The target is a DUF177 domain-containing protein from Myxococcia, possibly a single domain of it.

Target sequence: MDHRFVIDVHEVPTHEGSWVFPIPQEWGRGAFEGCEVEALEEPGELEVRVTKTGEGYLVEGRVRLTVAATCVRCLQPVPLEIDAPIAALYVPGPAGEPAGAGDDEAGEDEEPRPDDGPEVEHFQDHRLVLDSYVRDTVLLEVPMNPRCAVECRLPERPRGAS

Starting binder: QRLRFMSPRELKRMARFALRTLRRLRREGRASGADERAIRFAFRYFVKNPELVSSPESFFEELRYFMPDDIVDELRRRYYQ

Predicted structure:
Amino acid sequence: MDHRFVIDVHEVPTHEGSWVFPIPQEWGRGAFEGCEVEALEEPGELEVRVTKTGEGYLVEGRVRLTVAATCVRCLQPVPLEIDAPIAALYVPGPAGEPAGAGDDEAGEDEEPRPDDGPEVEHFQDHRLVLDSYVRDTVLLEVPMNPRCAVECRLPERPRGAS
Amino acid sequence: QRLRFMSPRELKRMARFALRTLRRLRREGRASGADERAIRFAFRYFVKNPELVSSPESFFEELRYFMPDDIVDELRRRYYQ
């Protein structure tokens, strides 16, 4: 459960700051486990811009990563270049990694945000942890039936010398 | 009207919520990686069949075809908190 894409809010300059993270294969190998998506050896790149806004931080940017997904027709891996925007508002709050991480109801000065804005994420301990958001962004960009680089046909299987 | 169906962008927001919540449920031992795979499948299915999902409520109701009711009920409960 080691997080890779972490920004300490104390390091955000007065108005905004920018970060670039490599996305190593080992991170993707763990993040996509069990999802039939594999990280390739070439590292990806996560570019983020963090803007302080009220009690939270608006995280915007772009994730670039090549993954392999299994073609459902020919069962061969298909490389897919993911290049997707990210945007999330990180607010201080109770939603930490552990479930039921205590009662955080004491910080109730935040107004409700029904479905009309950017996605809302929570942070604790002054750390913006982007790993889950990035993982989900990549996974939702992968089509169910990736297009093969060549025709999607079953591999030819010779039977003896015929 | 046709514009009442959830757009792919809106469906993606719902799917992202579901994936985030399922990850927490997995840590609690109440869900598995199969449930996350089901969300990915359902998301693509709803994008291809937009008439099935017109609201967050119908998103959860249609999810019942892809995963157990108790998981859907928990996702729904956390969405409306």

Every structure and every effect on binding described here comes from computation rather than experiment.

Does A15R weaken the interaction between the binder and the target? Yes, it is predicted to. Ala15, in the binder's first helix, rests against the target's Leu140, and with arginine there the binder finds no reliable placement. A long, charged side chain probably fits poorly where a methyl group meets a hydrophobic surface. The starting design remains the running best.

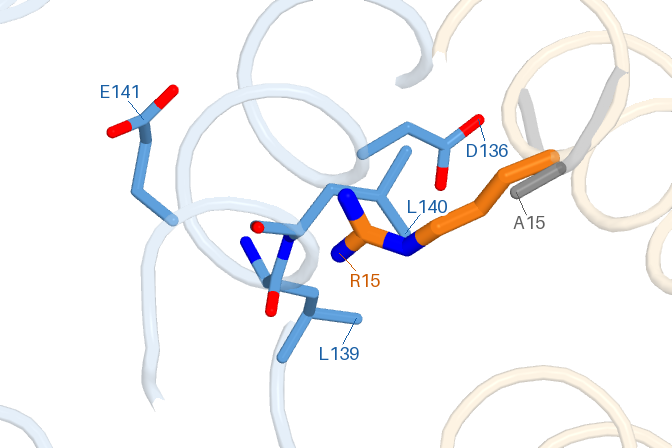
A15R near the target's Leu139, Leu140 and Glu141, with the variant laid onto the earlier pose (old side chain gray, new one orange, target residues blue). Only one of the repeated predictions is pictured each time, with dashes for its possible hydrogen bonds; a bond that most other predictions lack is treated as absent in the text.

What would you expect from R16L? Expect roughly unchanged binding. The binder's Arg16, in the first helix, lies against the target's Glu119, Tyr133 and Thr137, forming a salt bridge to Glu119 and hydrogen bonds to Thr137 and the backbone of Tyr133. Leucine can make none of these polar bonds, but the binder shifts and Leu16 settles against the target's Asp136 and Leu140. The new packing may offset the loss. The mutation is not kept.

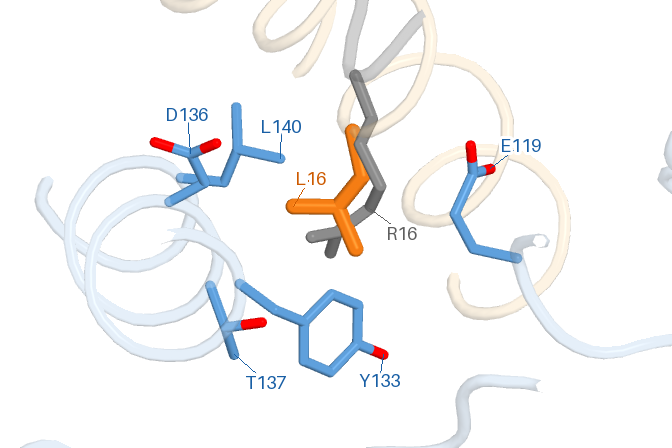
R16L with the target's Glu119, Tyr133, Asp136, Thr137 and Leu140.

Would L19K/R37Y make the binder better? Probably not; it looks worse, and the pair is dropped. Leu19, in the binder's first helix, touches the target's Asp136 and Leu140. Arg37, in its second helix, touches the target's Cys35 and hydrogen-bonds to the backbone of Gly34. The variant has no well-defined pose. Placing a charge against Leu140 could be costly, as could swapping a flexible arginine for a rigid ring, but the two effects cannot be separated.

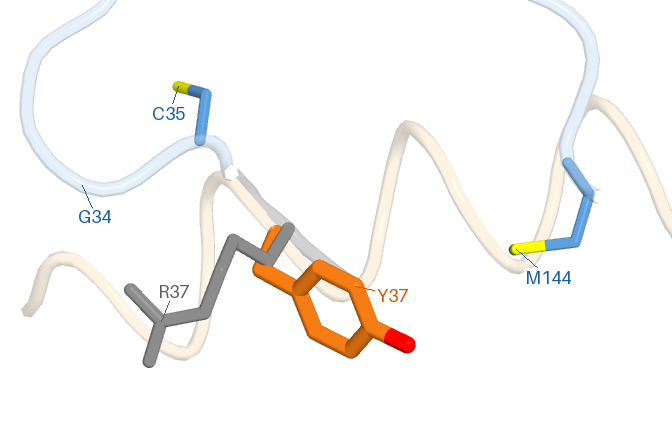
R37Y near the target's Gly34, Cys35 and Met144, with the variant laid onto the earlier pose.

Does R13L weaken the interaction? No, the modelled interaction is essentially unaffected. Arg13, in the binder's first helix, only grazes the target's Gly117 and Glu119, so there seems little to lose. In a shifted pose, Leu13 leans on Glu119, and the binder's Arg9 gains a hydrogen bond to the target's Gly117 backbone. The running best stays as it is.

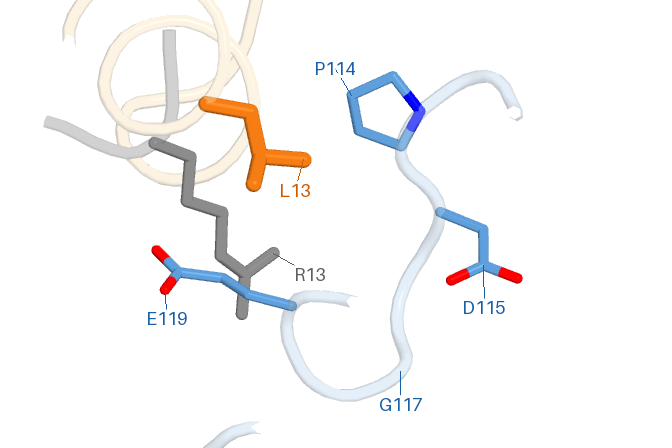
R13L beside the target's Pro114, Asp115, Gly117 and Glu119.

What should happen to binding with A15P? Expect it to weaken. The binder's Ala15 sits against the target's Leu140, whereas the proline variant cannot be placed with confidence. Proline is small and nonpolar, but it lacks the backbone NH that a helix needs and may distort this one. Together with A15R, this suggests that the position needs a residue both compact and comfortable in a helix. Alanine stays.

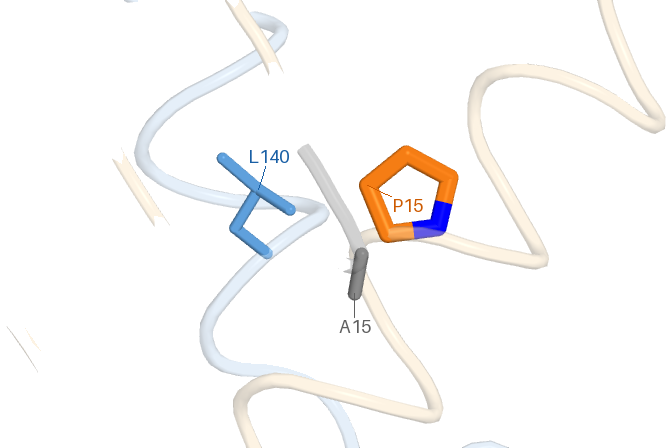
A15P next to the target's Leu140.

Would F41N improve the binder? Probably, yes: predicted binding is stronger. Phe41, in the binder's second helix, lies against the target's Met144, and Asn41 does the same. A large aromatic ring is apparently unnecessary here, and a small amide may be easier to accommodate, though the contacts themselves do not explain the gain. This variant becomes the running best.

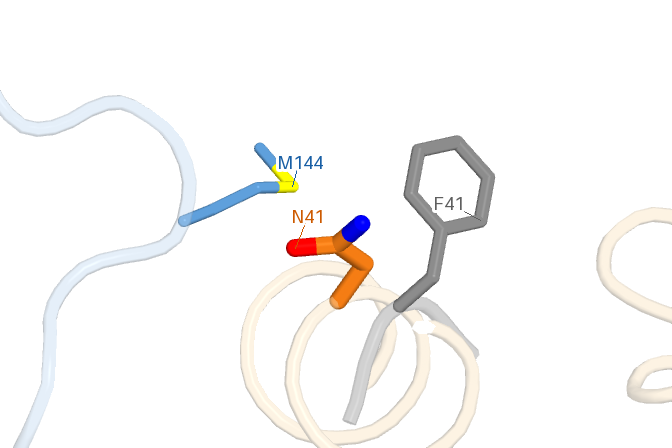
F41N next to the target's Met144.

Does R13L weaken the interaction now that the binder carries Asn41? Yes, the predicted loss is large. In this running best, the binder's Arg13 hydrogen-bonds to the backbone of the target's Asp116 and Gly117 and lies against Glu119. Leucine has no side-chain donors to offer that acidic loop, and no convincing pose emerges. The same mutation was neutral when Arg13 hardly reached the loop, so its cost seems to depend on what the arginine is already doing. Arg13 is retained.

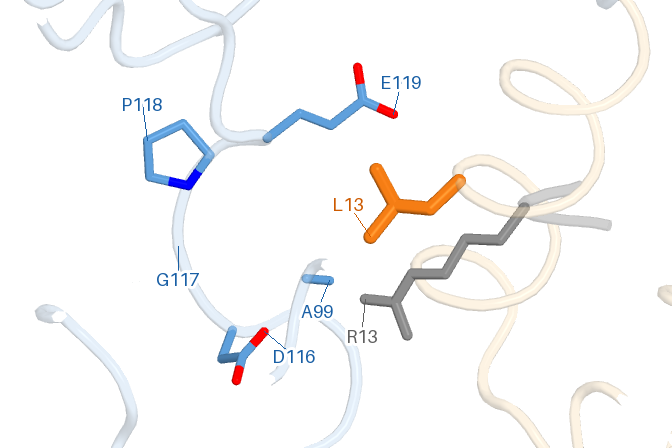
R13L with the target's Asp116, Gly117, Pro118 and Glu119.

What would you expect if R20Y were applied? Expect much weaker binding. Arg20, in the binder's first helix, forms a salt bridge with the target's Glu121, while the tyrosine variant has no dependable placement. Tyrosine removes the positive charge and adds a stiff, bulky ring, and either change might be responsible. The mutation is discarded.

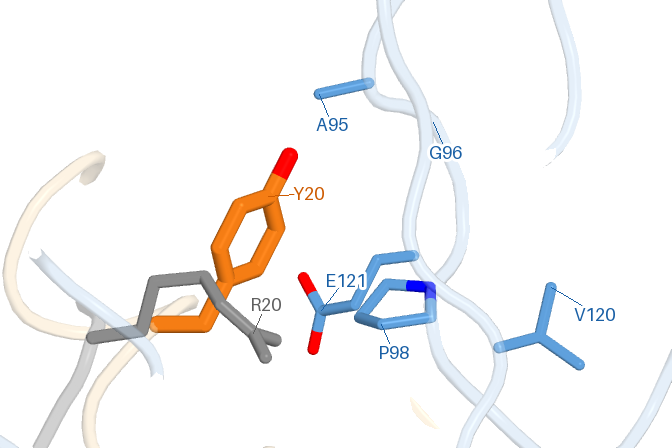
R20Y near the target's Pro98, Val120 and Glu121.

Would R44Q make the binder better? Probably, yes, according to the prediction. Arg44, in the binder's second helix, hydrogen-bonds to the backbone of the target's Leu140, Glu141 and Val142 and touches Met144. Gln44 keeps the bond to Val142 and fits against both Pro143 and Met144. Elsewhere, the binder's Arg16 and Arg37 gain packing on the target's Thr137 and Cys35, respectively. A shorter, neutral side chain can still bond to exposed backbone and may let the surfaces sit together more comfortably. The running best now carries F41N/R44Q.

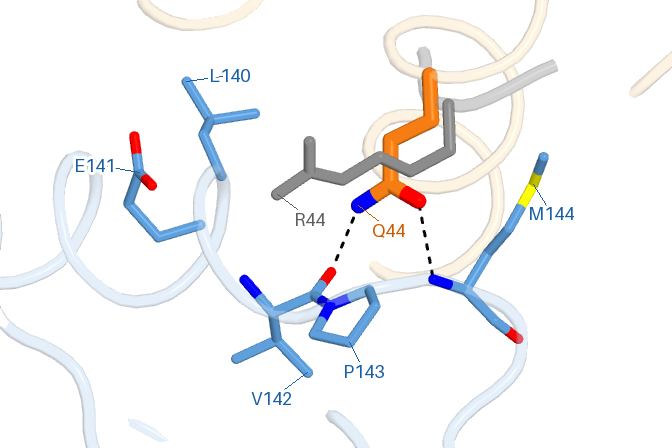
R44Q along the target's Leu140, Glu141, Val142, Pro143 and Met144.

Does K12F weaken the interaction? Yes, in the model it does. Lys12, in the binder's first helix, makes a salt bridge with the target's Glu141. Phenylalanine gives this up to lie against the target's Tyr133, Thr137 and Leu140. The binder's Arg9 picks up a backbone hydrogen bond and packing at the target's Asp116, and its Arg16 gains a salt bridge to Glu121. However, Arg16 also loses its hydrogen bonds to Tyr133 and Thr137, along with its packing on Thr137. The ring seems to disturb a useful polar network without repaying the cost, so Lys12 stays.

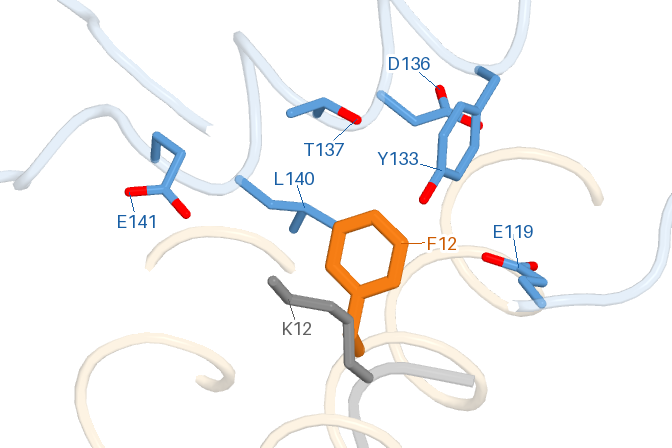
K12F among the target's Tyr133, Thr137, Leu140 and Glu141.

What would you expect from R37K/Y79L? Expect binding to stay about the same. The binder's Lys37 preserves the packing and salt bridge that Arg37 makes with the target's Glu36, but loses the Gly34 backbone hydrogen bond and the Cys35 contact. Position 79, in the binder's fourth helix, has no lasting contact with the target as either residue. The binder's Tyr45 comes to touch the target's Met144, and its Arg23 moves its packing from the target's Arg135 to Ser132. These gains and losses may cancel, and neither mutation is carried forward.

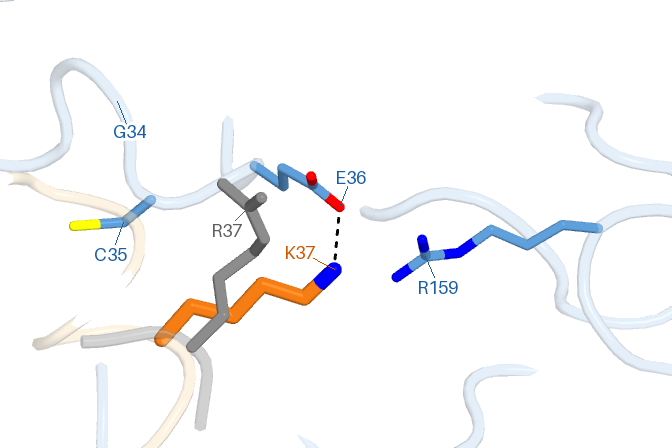
R37K near the target's Gly34, Cys35 and Glu36.

Would A15P improve the binder that carries F41N/R44Q? Probably not; it looks far worse. The binder's Ala15 still meets the target's Leu140, and proline again leaves the complex without a trustworthy pose. Improvements in the second helix do not seem to compensate for a likely distortion of the first. The running best is unchanged.

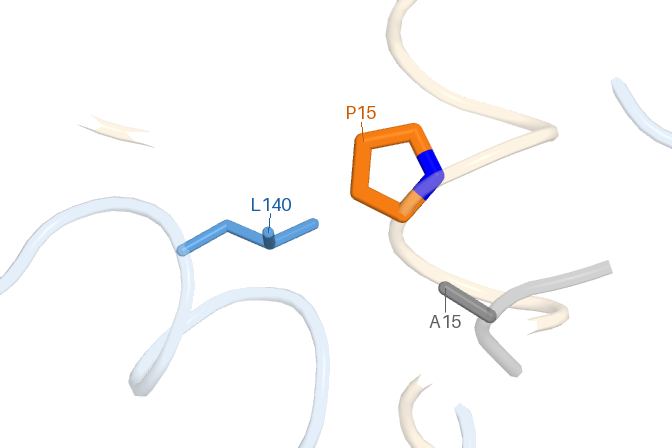
A15P beside the target's Leu140.

Does R9N weaken the interaction? No, predicted binding is essentially unaffected. Arg9, early in the binder's first helix, hydrogen-bonds to the backbone of the target's Gly117, whereas the shorter Asn9 touches Asp115. This edge of the interface appears to accept either polar contact with the loop. With nothing gained, Arg9 stays.

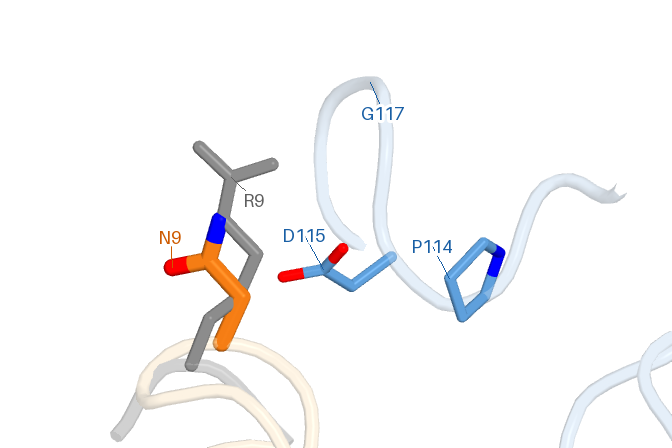
R9N near the target's Pro114, Asp115 and Gly117.

What should R37K do on its own? Expect weaker binding. The binder's Lys37 again holds on to the target's Glu36 while losing Gly34 and Cys35, and this time the binder's Arg16 also loses its packing on the target's Thr137. Keeping the charge is apparently not enough to replace arginine. The earlier pairing with Y79L was neutral, so that mutation may have offset the loss, although it makes no steady contact that would show how. R37K is set aside.

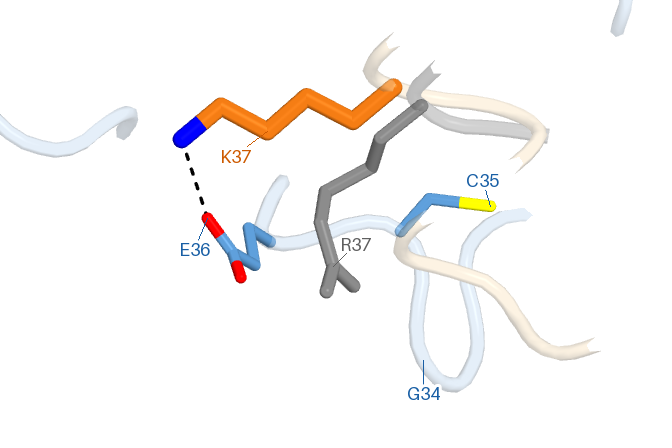
R37K with the target's Gly34, Cys35 and Glu36.

Would I39A make the binder better? Probably, yes: the computed interaction is stronger. Position 39, in the binder's second helix, has no persistent contact with the target before or after. What appears is a salt bridge between the binder's Arg20 and the target's Asp136. A smaller side chain may let the binder's helices settle differently, but such an indirect effect is only an inference. The running best becomes I39A/F41N/R44Q.

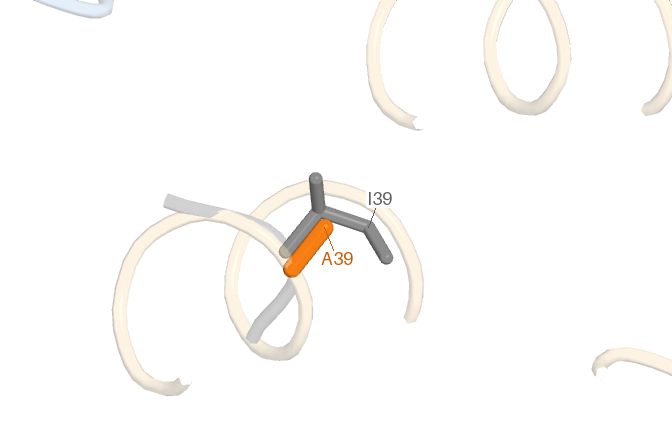
I39A, with no target residue close enough to be drawn.

Does R37M/F43Y weaken the interaction? No, it is predicted to tighten. Both positions lie in the binder's second helix. Met37 abandons arginine's salt bridge with the target's Glu36 and nestles against Cys35, Val37 and Leu139, a hydrophobic patch suited to a flexible, nonpolar side chain. Tyr43 rests on the target's Leu140, as Phe43 did.

The pose also shifts. The binder's Arg40 reaches the target's Leu140, and its Arg9 touches Asp116 and hydrogen-bonds to that residue's backbone. Its Arg23 stops packing on the target's Arg135, and its Arg20 loses the salt bridges to Glu121 and Asp136. Those bridges are thus dispensable in this pose, so the lost charge pair may not fully explain R20Y. The new hydrophobic packing is a plausible source of the gain, but neither mutation is tried alone, and credit goes to the pair. Both join the running best.

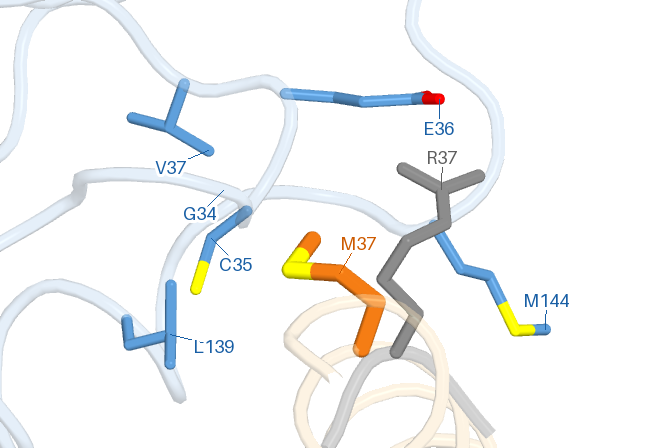
R37M among the target's Cys35, Glu36, Val37 and Leu139.

What would you expect from A15K/R23H? Expect far weaker binding. In the binder's first helix, Ala15 touches the target's Leu140, while Arg23 forms a salt bridge with the target's Asp136 despite lying near the like charge of Arg135. The variant yields no credible pose. Lysine at position 15 recalls the trouble with arginine there, and a shorter, mostly neutral histidine would probably lose the bridge to Asp136. Either could contribute, and neither is kept.

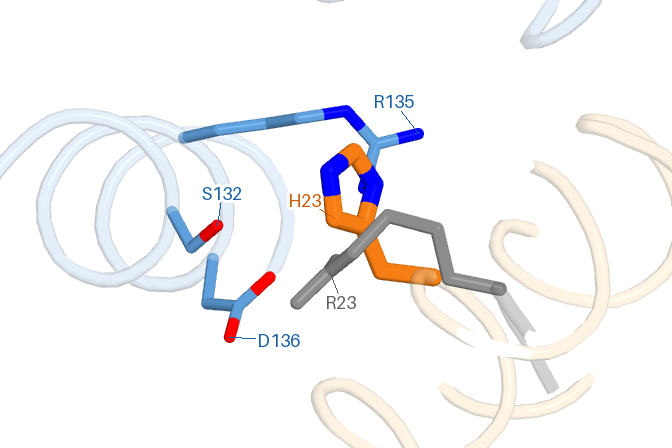
R23H near the target's Ser132, Arg135 and Asp136.

The best design overall carries R37M/I39A/F41N/F43Y/R44Q, all in the second helix. It has a confidently modelled interface and is predicted to bind far better than the starting design.

Final binder: QRLRFMSPRELKRMARFALRTLRRLRREGRASGADEMAARNAYQYFVKNPELVSSPESFFEELRYFMPDDIVDELRRRYYQ

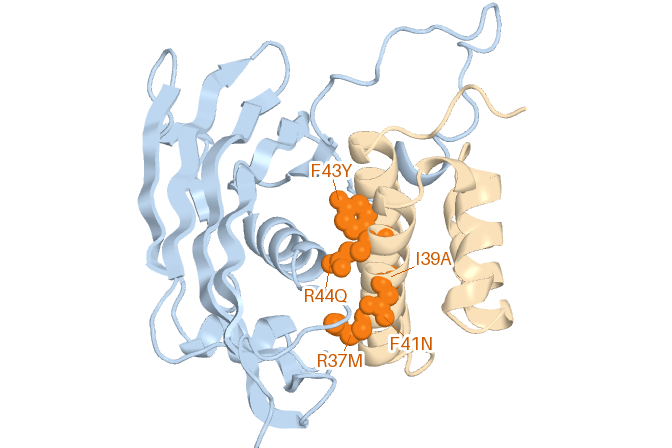
The final complex, with the target pale blue, the binder pale orange and the side chains that differ from the start shown as orange spheres.

The predictions favor a binder that covers the target's Leu139 and Leu140 with nonpolar surface. On the binder, that means a small, helix-friendly alanine at 15, leucine at 19 and an aromatic ring at 43. Methionine at 37, favored together with Tyr43, extends this cover to the target's Cys35 and Val37. Along the target's Val142 to Met144, neutral amides do well at binder positions 41 and 44, with Gln44 bonding to exposed backbone. Alanine is preferred to isoleucine at 39, away from the interface.

Around this core, the predictions favor positive side chains facing acidic ones. The binder's Arg13 pairs with the target's Asp115, Arg23 with Asp136, and Arg16 with Glu119 while also bonding to Tyr133 and Thr137. In the opposite direction, the binder's Glu36 pairs with the target's Arg135. Binder position 9 tolerates asparagine, and position 16 tolerates leucine in the starting design.

The changes the predictions disfavor in the binder are proline or a long, charged residue at 15, phenylalanine at 12, tyrosine at 20, lysine at 37 on its own, and leucine at 13 once the arginine there engages the target's acidic loop.